Scientist: What is the target?

Colleague: An ARF GAP from Giardia intestinalis, possibly just one domain of the protein. The binder is a nanobody.

Scientist: These are the starting sequences.

Target: MESDPLRNRLLAAQKATGTTCFDCGAKNPTWASIKLGIFLCMSCAGRHRSYGTHISFVRSLTLDKWTEDQVQLVEVGGNDSLLQYLQQEGISRPLQYQQTDLSSYRELLQERAAASYRNADPQKQSSSASSGSKAQPQAVVNTMVEDSPYRRTLGKIVRLE

Nanobody: EVQLVESGGGLVQAGDSLRLSCTASGRIPSDSMLAWFRQAPGKEREFVSVIRPKYDMKDYADSVRGRFSISADSAKNTVYLQMNSLKPEDTAVYYCAVARPGNADLADLDTLVDHWGQGTQVTVSS

The predicted pose of the binder on its target:
Amino acid sequence: MESDPLRNRLLAAQKATGTTCFDCGAKNPTWASIKLGIFLCMSCAGRHRSYGTHISFVRSLTLDKWTEDQVQLVEVGGNDSLLQYLQQEGISRPLQYQQTDLSSYRELLQERAAASYRNADPQKQSSSASSGSKAQPQAVVNTMVEDSPYRRTLGKIVRLE
Amino acid sequence: EVQLVESGGGLVQAGDSLRLSCTASGRIPSDSMLAWFRQAPGKEREFVSVIRPKYDMKDYADSVRGRFSISADSAKNTVYLQMNSLKPEDTAVYYCAVARPGNADLADLDTLVDHWGQGTQVTVSS
């Protein structure tokens, strides 16, 4: 019955790094946004589907089929990884997905997944994955933004005062 | 006002199948969640399955995953629960529910329910 090793890895990743919905904190999320590597409850995943797959691509952990590449993204990601990225970039929550360019974060996760694969097969170019933590997050220059009039255009994060 | 009428319950033996139906009278918001709950004697009502048709989304309690299947027919204002490989532990009154979208764990989905059906009895003998 449960002979799907990819689903077992997904559920393990959820229990390790996604015990609550990234957006709302609801317990035991059963959905994920694959390329962002975050875990979502059904209600928030539904909202993500309304944004379009170019912004967020969501799948059920238990009902949908997943590829190895998709599972790797959630394994190297997780809710805390995106949270740390947002803090470093000065992006406030709740995250405004339609107005925030997360393409650099998606690339970061893909490089993490590729680095994991290259370490198992030591054949490759590997220049960006191991040493890419040098990028100064724009979050460091953004100050407190709890109730900020903070507004982001796609492709840029701007500091507001 | 929305009224929910369940049907399809009955007495069956372990291993049998049943299909429950729930038809809504009145208008259901298109972003609603449609759900099945059940209450066994002496137990609290518990979540069974949910469908959110607008987004083509479904989920199930662990105890029924793989055996039960939820579906909806928007033209008939009807939600179904196909119950296969029934066990005596599935004996309960089954309730249809309409829930608003909201921020809840599936175990707490009942806090989002706006309308309940009257229930239909399912009895599974061993």
């Amino acid at each position: 019955m449960e002979s799907d090793p990819l689903r077992n890895r997904l559920l393990a990743a959820q229990k390790a790094t996604g015990t609550t919905c990234f957006d709302c904190g609801a317990k035991n999320p059963t959905w994920a946004s694959i390329k962002l590597g975050i875990f979502l409850c059904m209600s928030c995943a539904g909202r993500h589907r309304s944004y379009g797959t170019h912004i967020s691509f969501v799948r059920s952990l238990t009902l949908d089929k997943w590829t190895e590449d998709q599972v790797q993204l959630v394994e190297v990601g997780g809710n805390d990884s995106l949270l740390q990225y947002l803090q470093q970039e000065g992006i406030s929550r709740p995250l405004q997905y339609q107005q925030t360019d997360l393409s650099s974060y998606r690339e970061l996760l893909q490089e993490r997944a590729a680095a994991s694969y290259r370490n198992a097969d030591p054949q490759k170019q590997s220049s960006s994955a191991s040493s890419g933590s040098k990028a100064q997050p724009q979050a460091v220059v953004n100050t407190m933004v709890e109730d900020s009039p903070y507004r982001r255009t796609l492709g840029k994060i701007v500091r507001l005062e | 006002e929305v009224q929910l009428v369940e049907s399809g319950g009955g007495l069956v033996q372990a291993g049998d199948s049943l299909r429950l139906s729930c038809t809504a009278s009145g208008r259901i918001p298109s972003d609603s969640m449609l759900a099945w709950f059940r209450q066994a004697p002496g137990k609290e009502r518990e979540f069974v399955s949910v469908i959110r048709p607008k987004y083509d989304m479904k989920d199930y309690a662990d105890s029924v995953r793989g055996r039960f299947s939820i579906s909806a027919d928007s033209a008939k204002n009807t939600v179904y629960l196909q119950m296969n490989s029934l066990k005596p532990e599935d004996t309960a009154v089954y309730y249809c529910a309409v829930a608003r979208p909201g921020n809840a764990d599936l175990a707490d989905l009942d806090t989002l329910v706006d309308h309940w059906g009257q229930g239909t009895q399912v009895t599974v003998s061993s």

Where is the site?

Colleague: It centers on a helical stretch of the target that includes M42, S43, A45, G46, R49 and S50. Around it are W31 on a strand and loop residues such as C24, K27, N28, T30, T62 and L63. The nanobody meets it with CDR2, CDR3 and some framework, and its numbering is sequential, not an antibody scheme.

All structures and binding effects here are computed, with no experimental measurement behind them. Each trial makes a mutation in the nanobody and compares it with the reference, the best design up to that point.

Scientist: What does M57L in CDR2 do?

Colleague: It ranks worse, so the starting design remains the reference. M57 lies against the target's W31, M42, A45 and G46, whereas the leucine variant cannot be placed reliably. Both side chains are hydrophobic, but methionine is unbranched and flexible, which may suit this surface better.

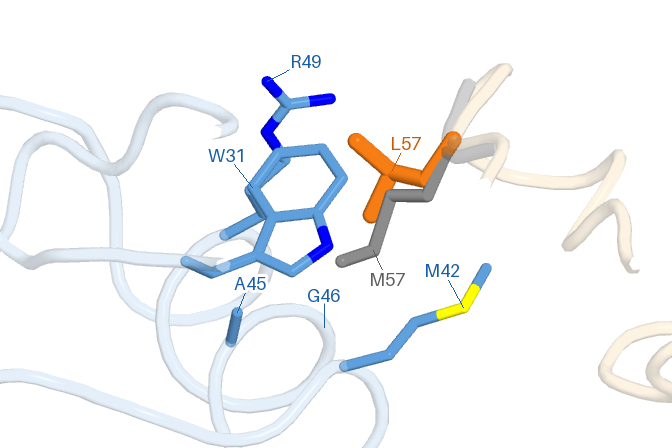
M57L overlaid on the earlier pose, with the old side chain in gray, the new one in orange and target residues W31, M42, A45, G46 and R49 in blue. Here and below, any dashes link polar atoms that lie close in one sampled model; the text follows the consensus of the predictions, so the two can differ.

Scientist: And Y55F, in the same loop?

Colleague: The modelled interaction gets much stronger, and this becomes the reference. Y55 rests against the target's G46, R49 and S50, with a backbone hydrogen bond to R49. Phenylalanine keeps that bond and the G46 and S50 contacts, though its packing against R49 drops out in this model. Elsewhere, the nanobody's M57 now reaches R49 and its R65 reaches L63. Perhaps the tyrosine hydroxyl has no good partner, and the loop settles better without it.

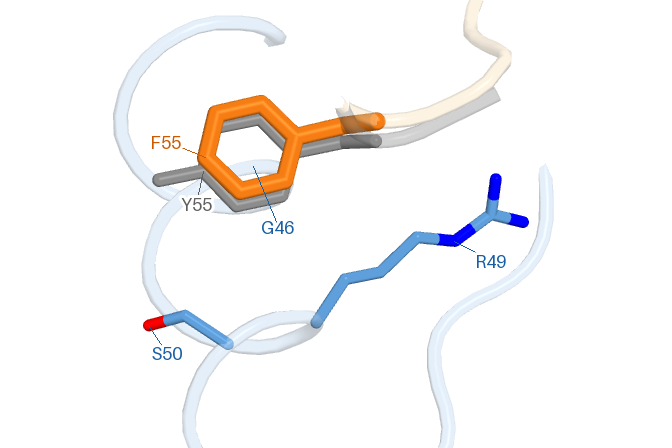
Y55F beside target residues G46, R49 and S50.

Scientist: How does P101N in CDR3 fare?

Colleague: It ranks far worse and is dropped. Proline only grazes the target's S43, yet with asparagine the position of the nanobody becomes uncertain. Proline restricts the backbone, so its role may be to hold CDR3 in shape.

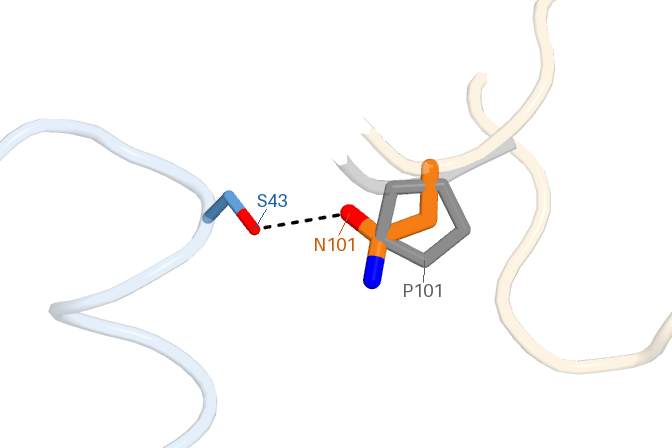
P101N near target residue S43.

Scientist: What about M33L in CDR1?

Colleague: It is predicted to impair binding greatly, so M33 stays. Neither residue touches the target consistently, but the nanobody's M57 loses its contact with R49, and R65 loses L63. That suggests an indirect effect, with M33 supporting the residues that do meet the target.

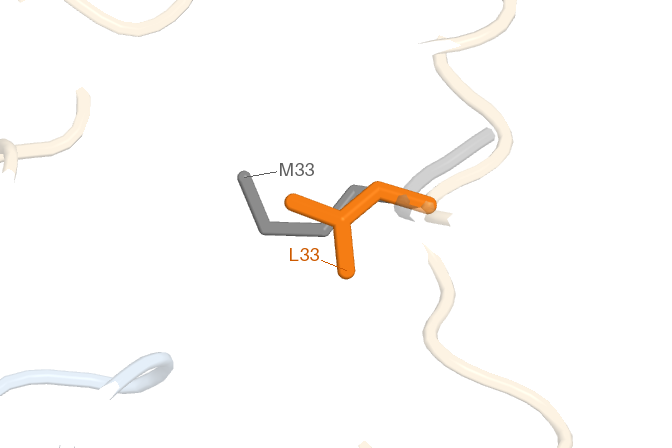
M33L, with no target residue close enough to be drawn.

Scientist: What happens with G102K in CDR3?

Colleague: The design ranks far below the reference. The backbone of G102 hydrogen bonds to the target's S43, and the lysine variant finds no dependable binding position. Where the backbone comes this close to the target, there may be little room for a side chain.

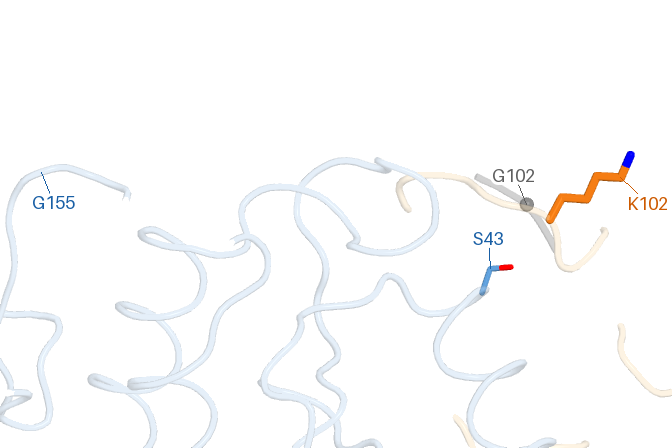
G102K with target residues S43 and G155.

Scientist: And N103S, next door?

Colleague: That ranks better and is carried forward. In the reference, N103 touches the target's C24 and hydrogen bonds to the backbone of C24 and A26. Serine keeps the C24 contact and gives up those bonds. A smaller polar residue may fit more easily, but the contacts alone don't explain the gain.

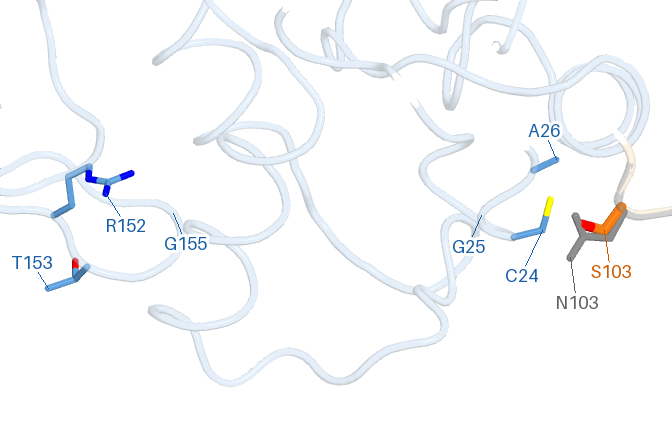
N103S with target residues including C24, G25 and A26.

Scientist: What does M57L do now that F55 and S103 are in place?

Colleague: The modelled interaction gets much weaker, and methionine is kept. This time leucine can be placed, and it touches the same target residues as methionine: W31, M42, A45, G46 and R49. The loss therefore isn't explained by missing partners. It may reflect how closely a branched side chain can fit against them.

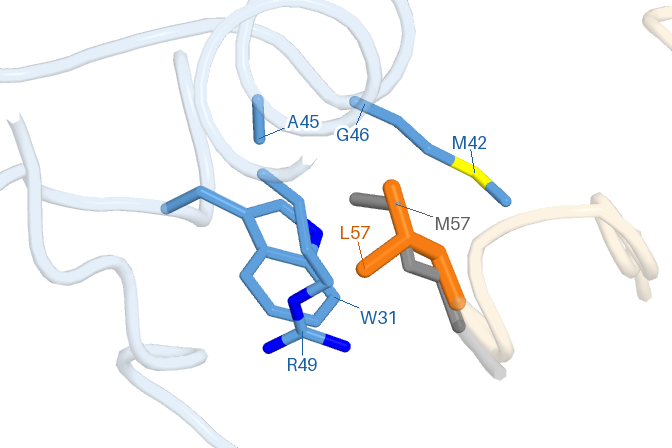
M57L against target residues W31, M42, A45, G46 and R49.

Scientist: How about M57V?

Colleague: It ranks far worse and is set aside. Valine still meets the target's W31, M42, G46 and R49, but no longer A45. The nanobody's F55 loses the R49 packing it has in the current reference, and its R65 comes near the target's R7, pairing positive charges. Together with the leucine results, this suggests that the position needs methionine's reach and flexibility as well as its hydrophobicity.

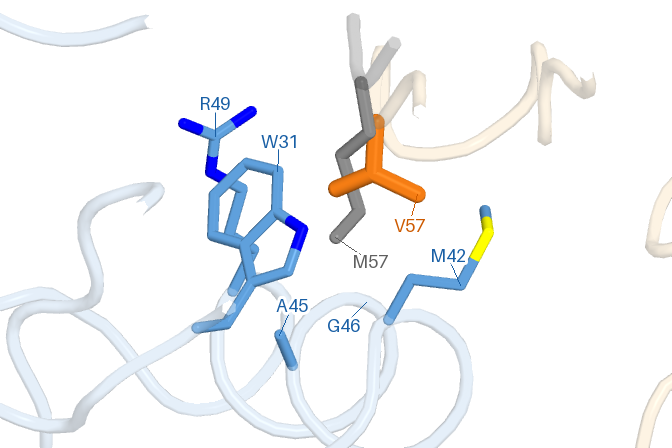
M57V with target residues W31, M42, A45, G46 and R49.

Scientist: What is the effect of D105Q in CDR3?

Colleague: It is predicted to improve binding, giving a new reference. Aspartate and glutamine both lie against the target's K27 and hydrogen bond to N28, so a negative charge seems unnecessary despite the nearby lysine. The new contacts appear in CDR2, where the nanobody's R52 now leans on the target's M42 and hydrogen bonds to its backbone. The longer, neutral side chain may let the nanobody sit a little differently.

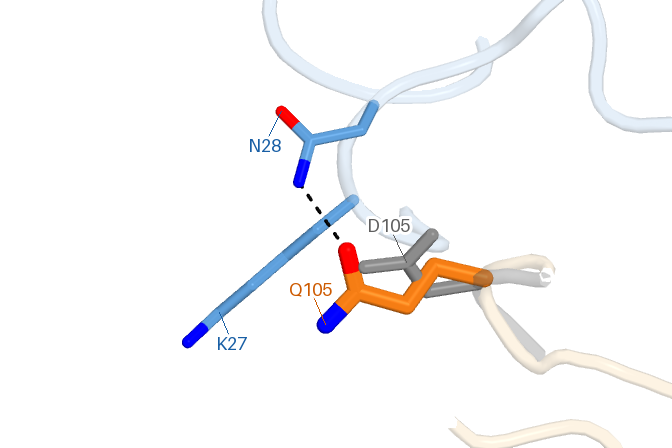
D105Q near target residues K27 and N28, with the old binder overlaid on the new pose.

Scientist: And L106T, one residue along?

Colleague: It ranks far worse, so leucine stays. L106 only brushes the target's T30, but the threonine variant gives no trustworthy arrangement of the complex. Such a light contact hardly accounts for that. Leucine's hydrophobic bulk may help brace CDR3 in a way that the smaller, polar threonine cannot.

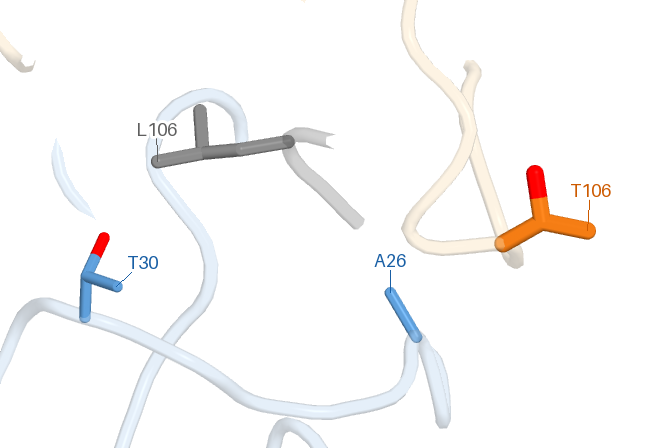
L106T overlaid on the earlier pose, near target residues A26 and T30.

Scientist: What does G102A do?

Colleague: The prediction is a large loss of binding, and the reference is unchanged. Glycine makes its backbone hydrogen bond to the target's S43, while the alanine variant cannot be positioned with confidence. Alanine adds only a methyl group, so either space is very tight or the loop needs backbone angles that favor glycine.

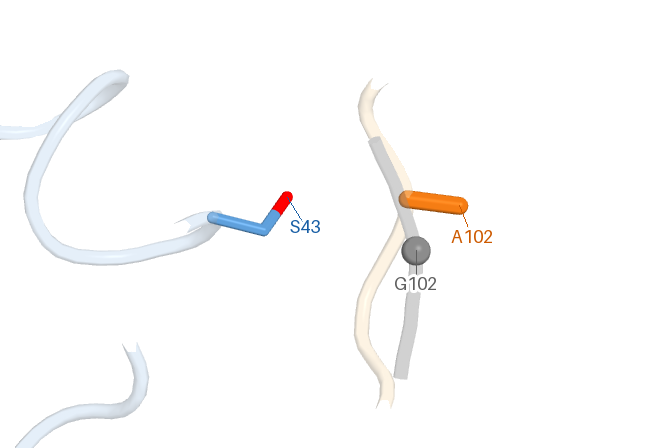
G102A beside target residue S43.

Scientist: And G102T?

Colleague: That also ranks far worse and is discarded. Threonine has a hydroxyl that could in principle bond to the target's S43, but no reliable complex emerges to replace glycine's backbone contact. Its branching next to the backbone would be awkward in a cramped turn.

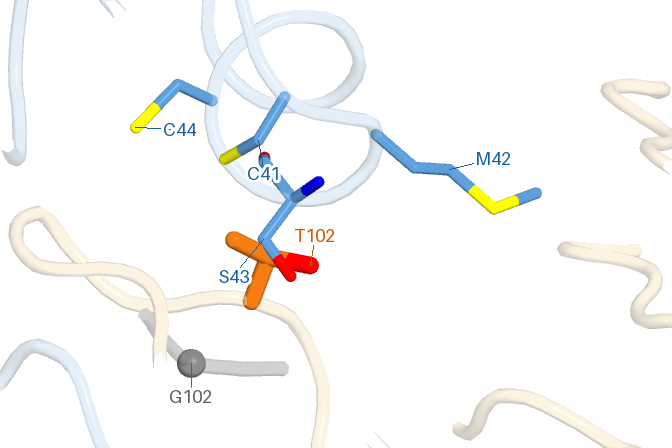
G102T overlaid on the earlier pose, with target residues C41, M42, S43 and C44.

Scientist: How does D31Y in the nanobody's CDR1 compare?

Colleague: The modelled interaction gets weaker, so D31 remains. Neither aspartate nor tyrosine makes a lasting contact with the target. The aromatic ring gains no steady partner, and the contacts don't reveal why the design loses ground.

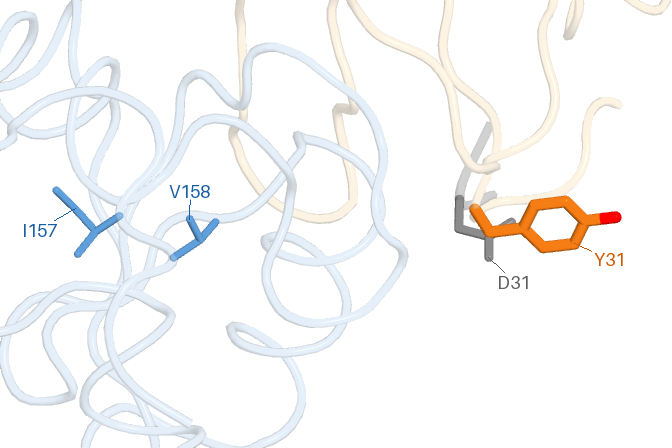
D31Y with target residues I157 and V158.

Scientist: What about D56G in CDR2?

Colleague: It is predicted to impair binding severely and is not kept. D56 hydrogen bonds through its backbone to the target's R49, and with glycine the placement of the nanobody is unresolved. Glycine has the same backbone groups, but its extra freedom may loosen the loop that presents F55 and M57. Losing a negative charge near the arginine could also contribute.

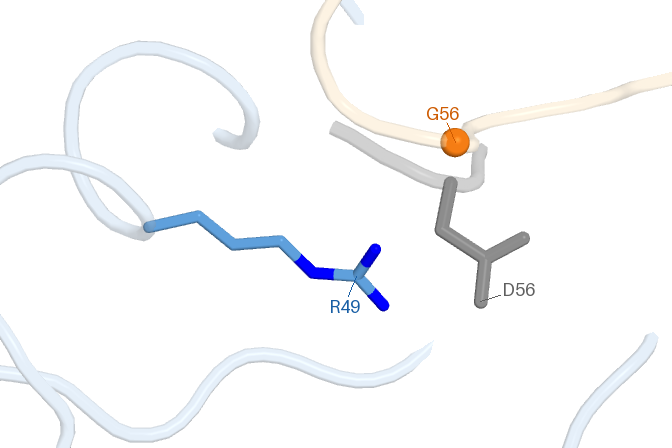
D56G next to target residue R49.

Scientist: What comes of G102D?

Colleague: It ranks far worse, and glycine stays. In place of the backbone bond to the target's S43, there is again no reliable way of seating the nanobody. Positive, negative, polar and small nonpolar replacements all fare badly, which points to space or backbone shape more than to charge.

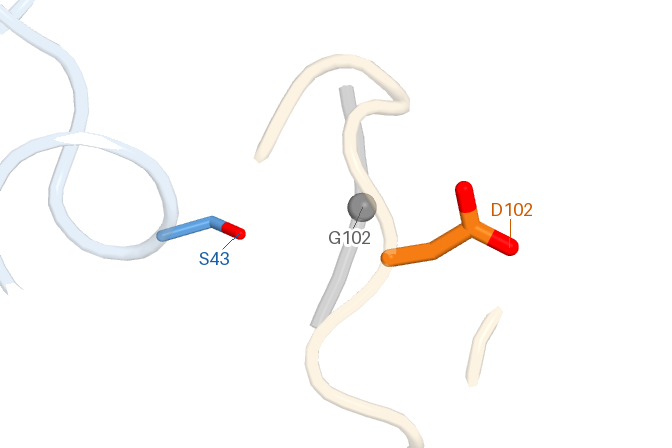
G102D near target residue S43.

Scientist: And F55Y, in the current reference?

Colleague: Restoring tyrosine ranks worse, so phenylalanine is retained. Both rings lie against the target's G46, R49 and S50, and both residues make the backbone hydrogen bond to R49. However, the nanobody's R52 loses its packing and hydrogen bond with M42. Phenylalanine is preferred in both backgrounds, and each time additional contacts appear at other residues, suggesting that the hydroxyl affects how the whole loop sits.

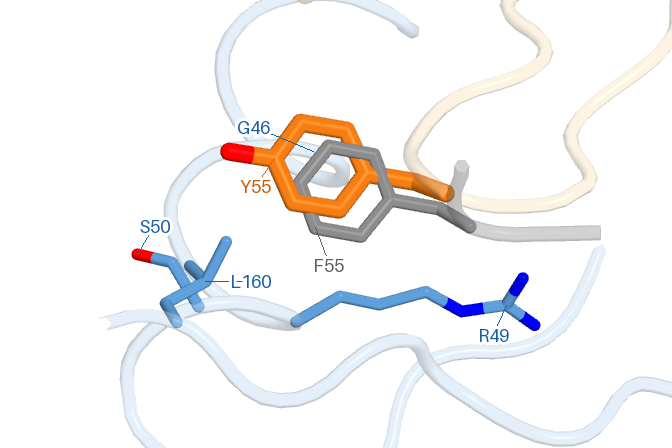
F55Y with target residues G46, R49, S50 and L160.

Scientist: Which design is best overall?

Colleague: The one carrying Y55F, N103S and D105Q. It ranks far better than the start, and its interface is predicted with confidence, though whether it really binds is unknown.

Final nanobody: EVQLVESGGGLVQAGDSLRLSCTASGRIPSDSMLAWFRQAPGKEREFVSVIRPKFDMKDYADSVRGRFSISADSAKNTVYLQMNSLKPEDTAVYYCAVARPGSAQLADLDTLVDHWGQGTQVTVSS

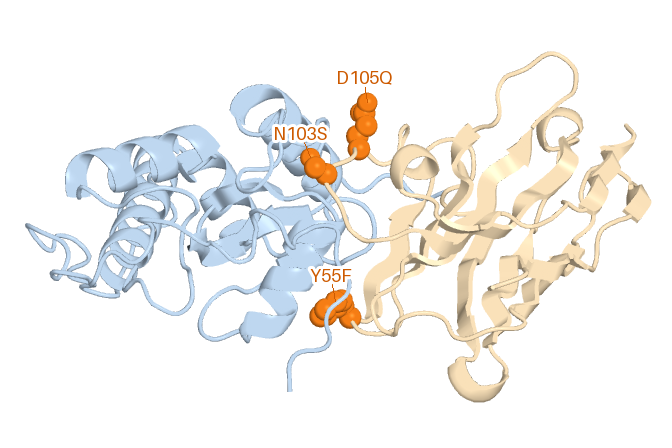
The whole final complex, with the target in pale blue, the nanobody in pale orange and the side chains that differ from the start as orange spheres.

Scientist: So what does this target want from a binder?

Colleague: The predictions favor a CDR2 fitted closely to the target's helix. That means phenylalanine at 55, against G46, R49 and S50, and flexible methionine at 57, across W31, M42, A45, G46 and R49. Between them, aspartate is preferred to glycine at 56, where the backbone bonds to R49.

Other nanobody residues contribute, although no trial varies them. V50 touches M42, R52 bonds to the backbone of M42 and S43, and D59 bonds to T30 and W31. In the framework, Y60 meets L63, while R65 meets T62 and L63.

In CDR3, the predictions favor glycine at 102 for the backbone approach to S43, a small serine at 103 against C24, and neutral glutamine at 105 beside K27 and N28. They argue against adding a side chain at 102, a hydroxyl to the ring at 55, or branching at 57. They also favor keeping the nanobody's D31, M33, P101 and L106, since residues with little or no target contact can still matter greatly, possibly by holding the binding loops in shape.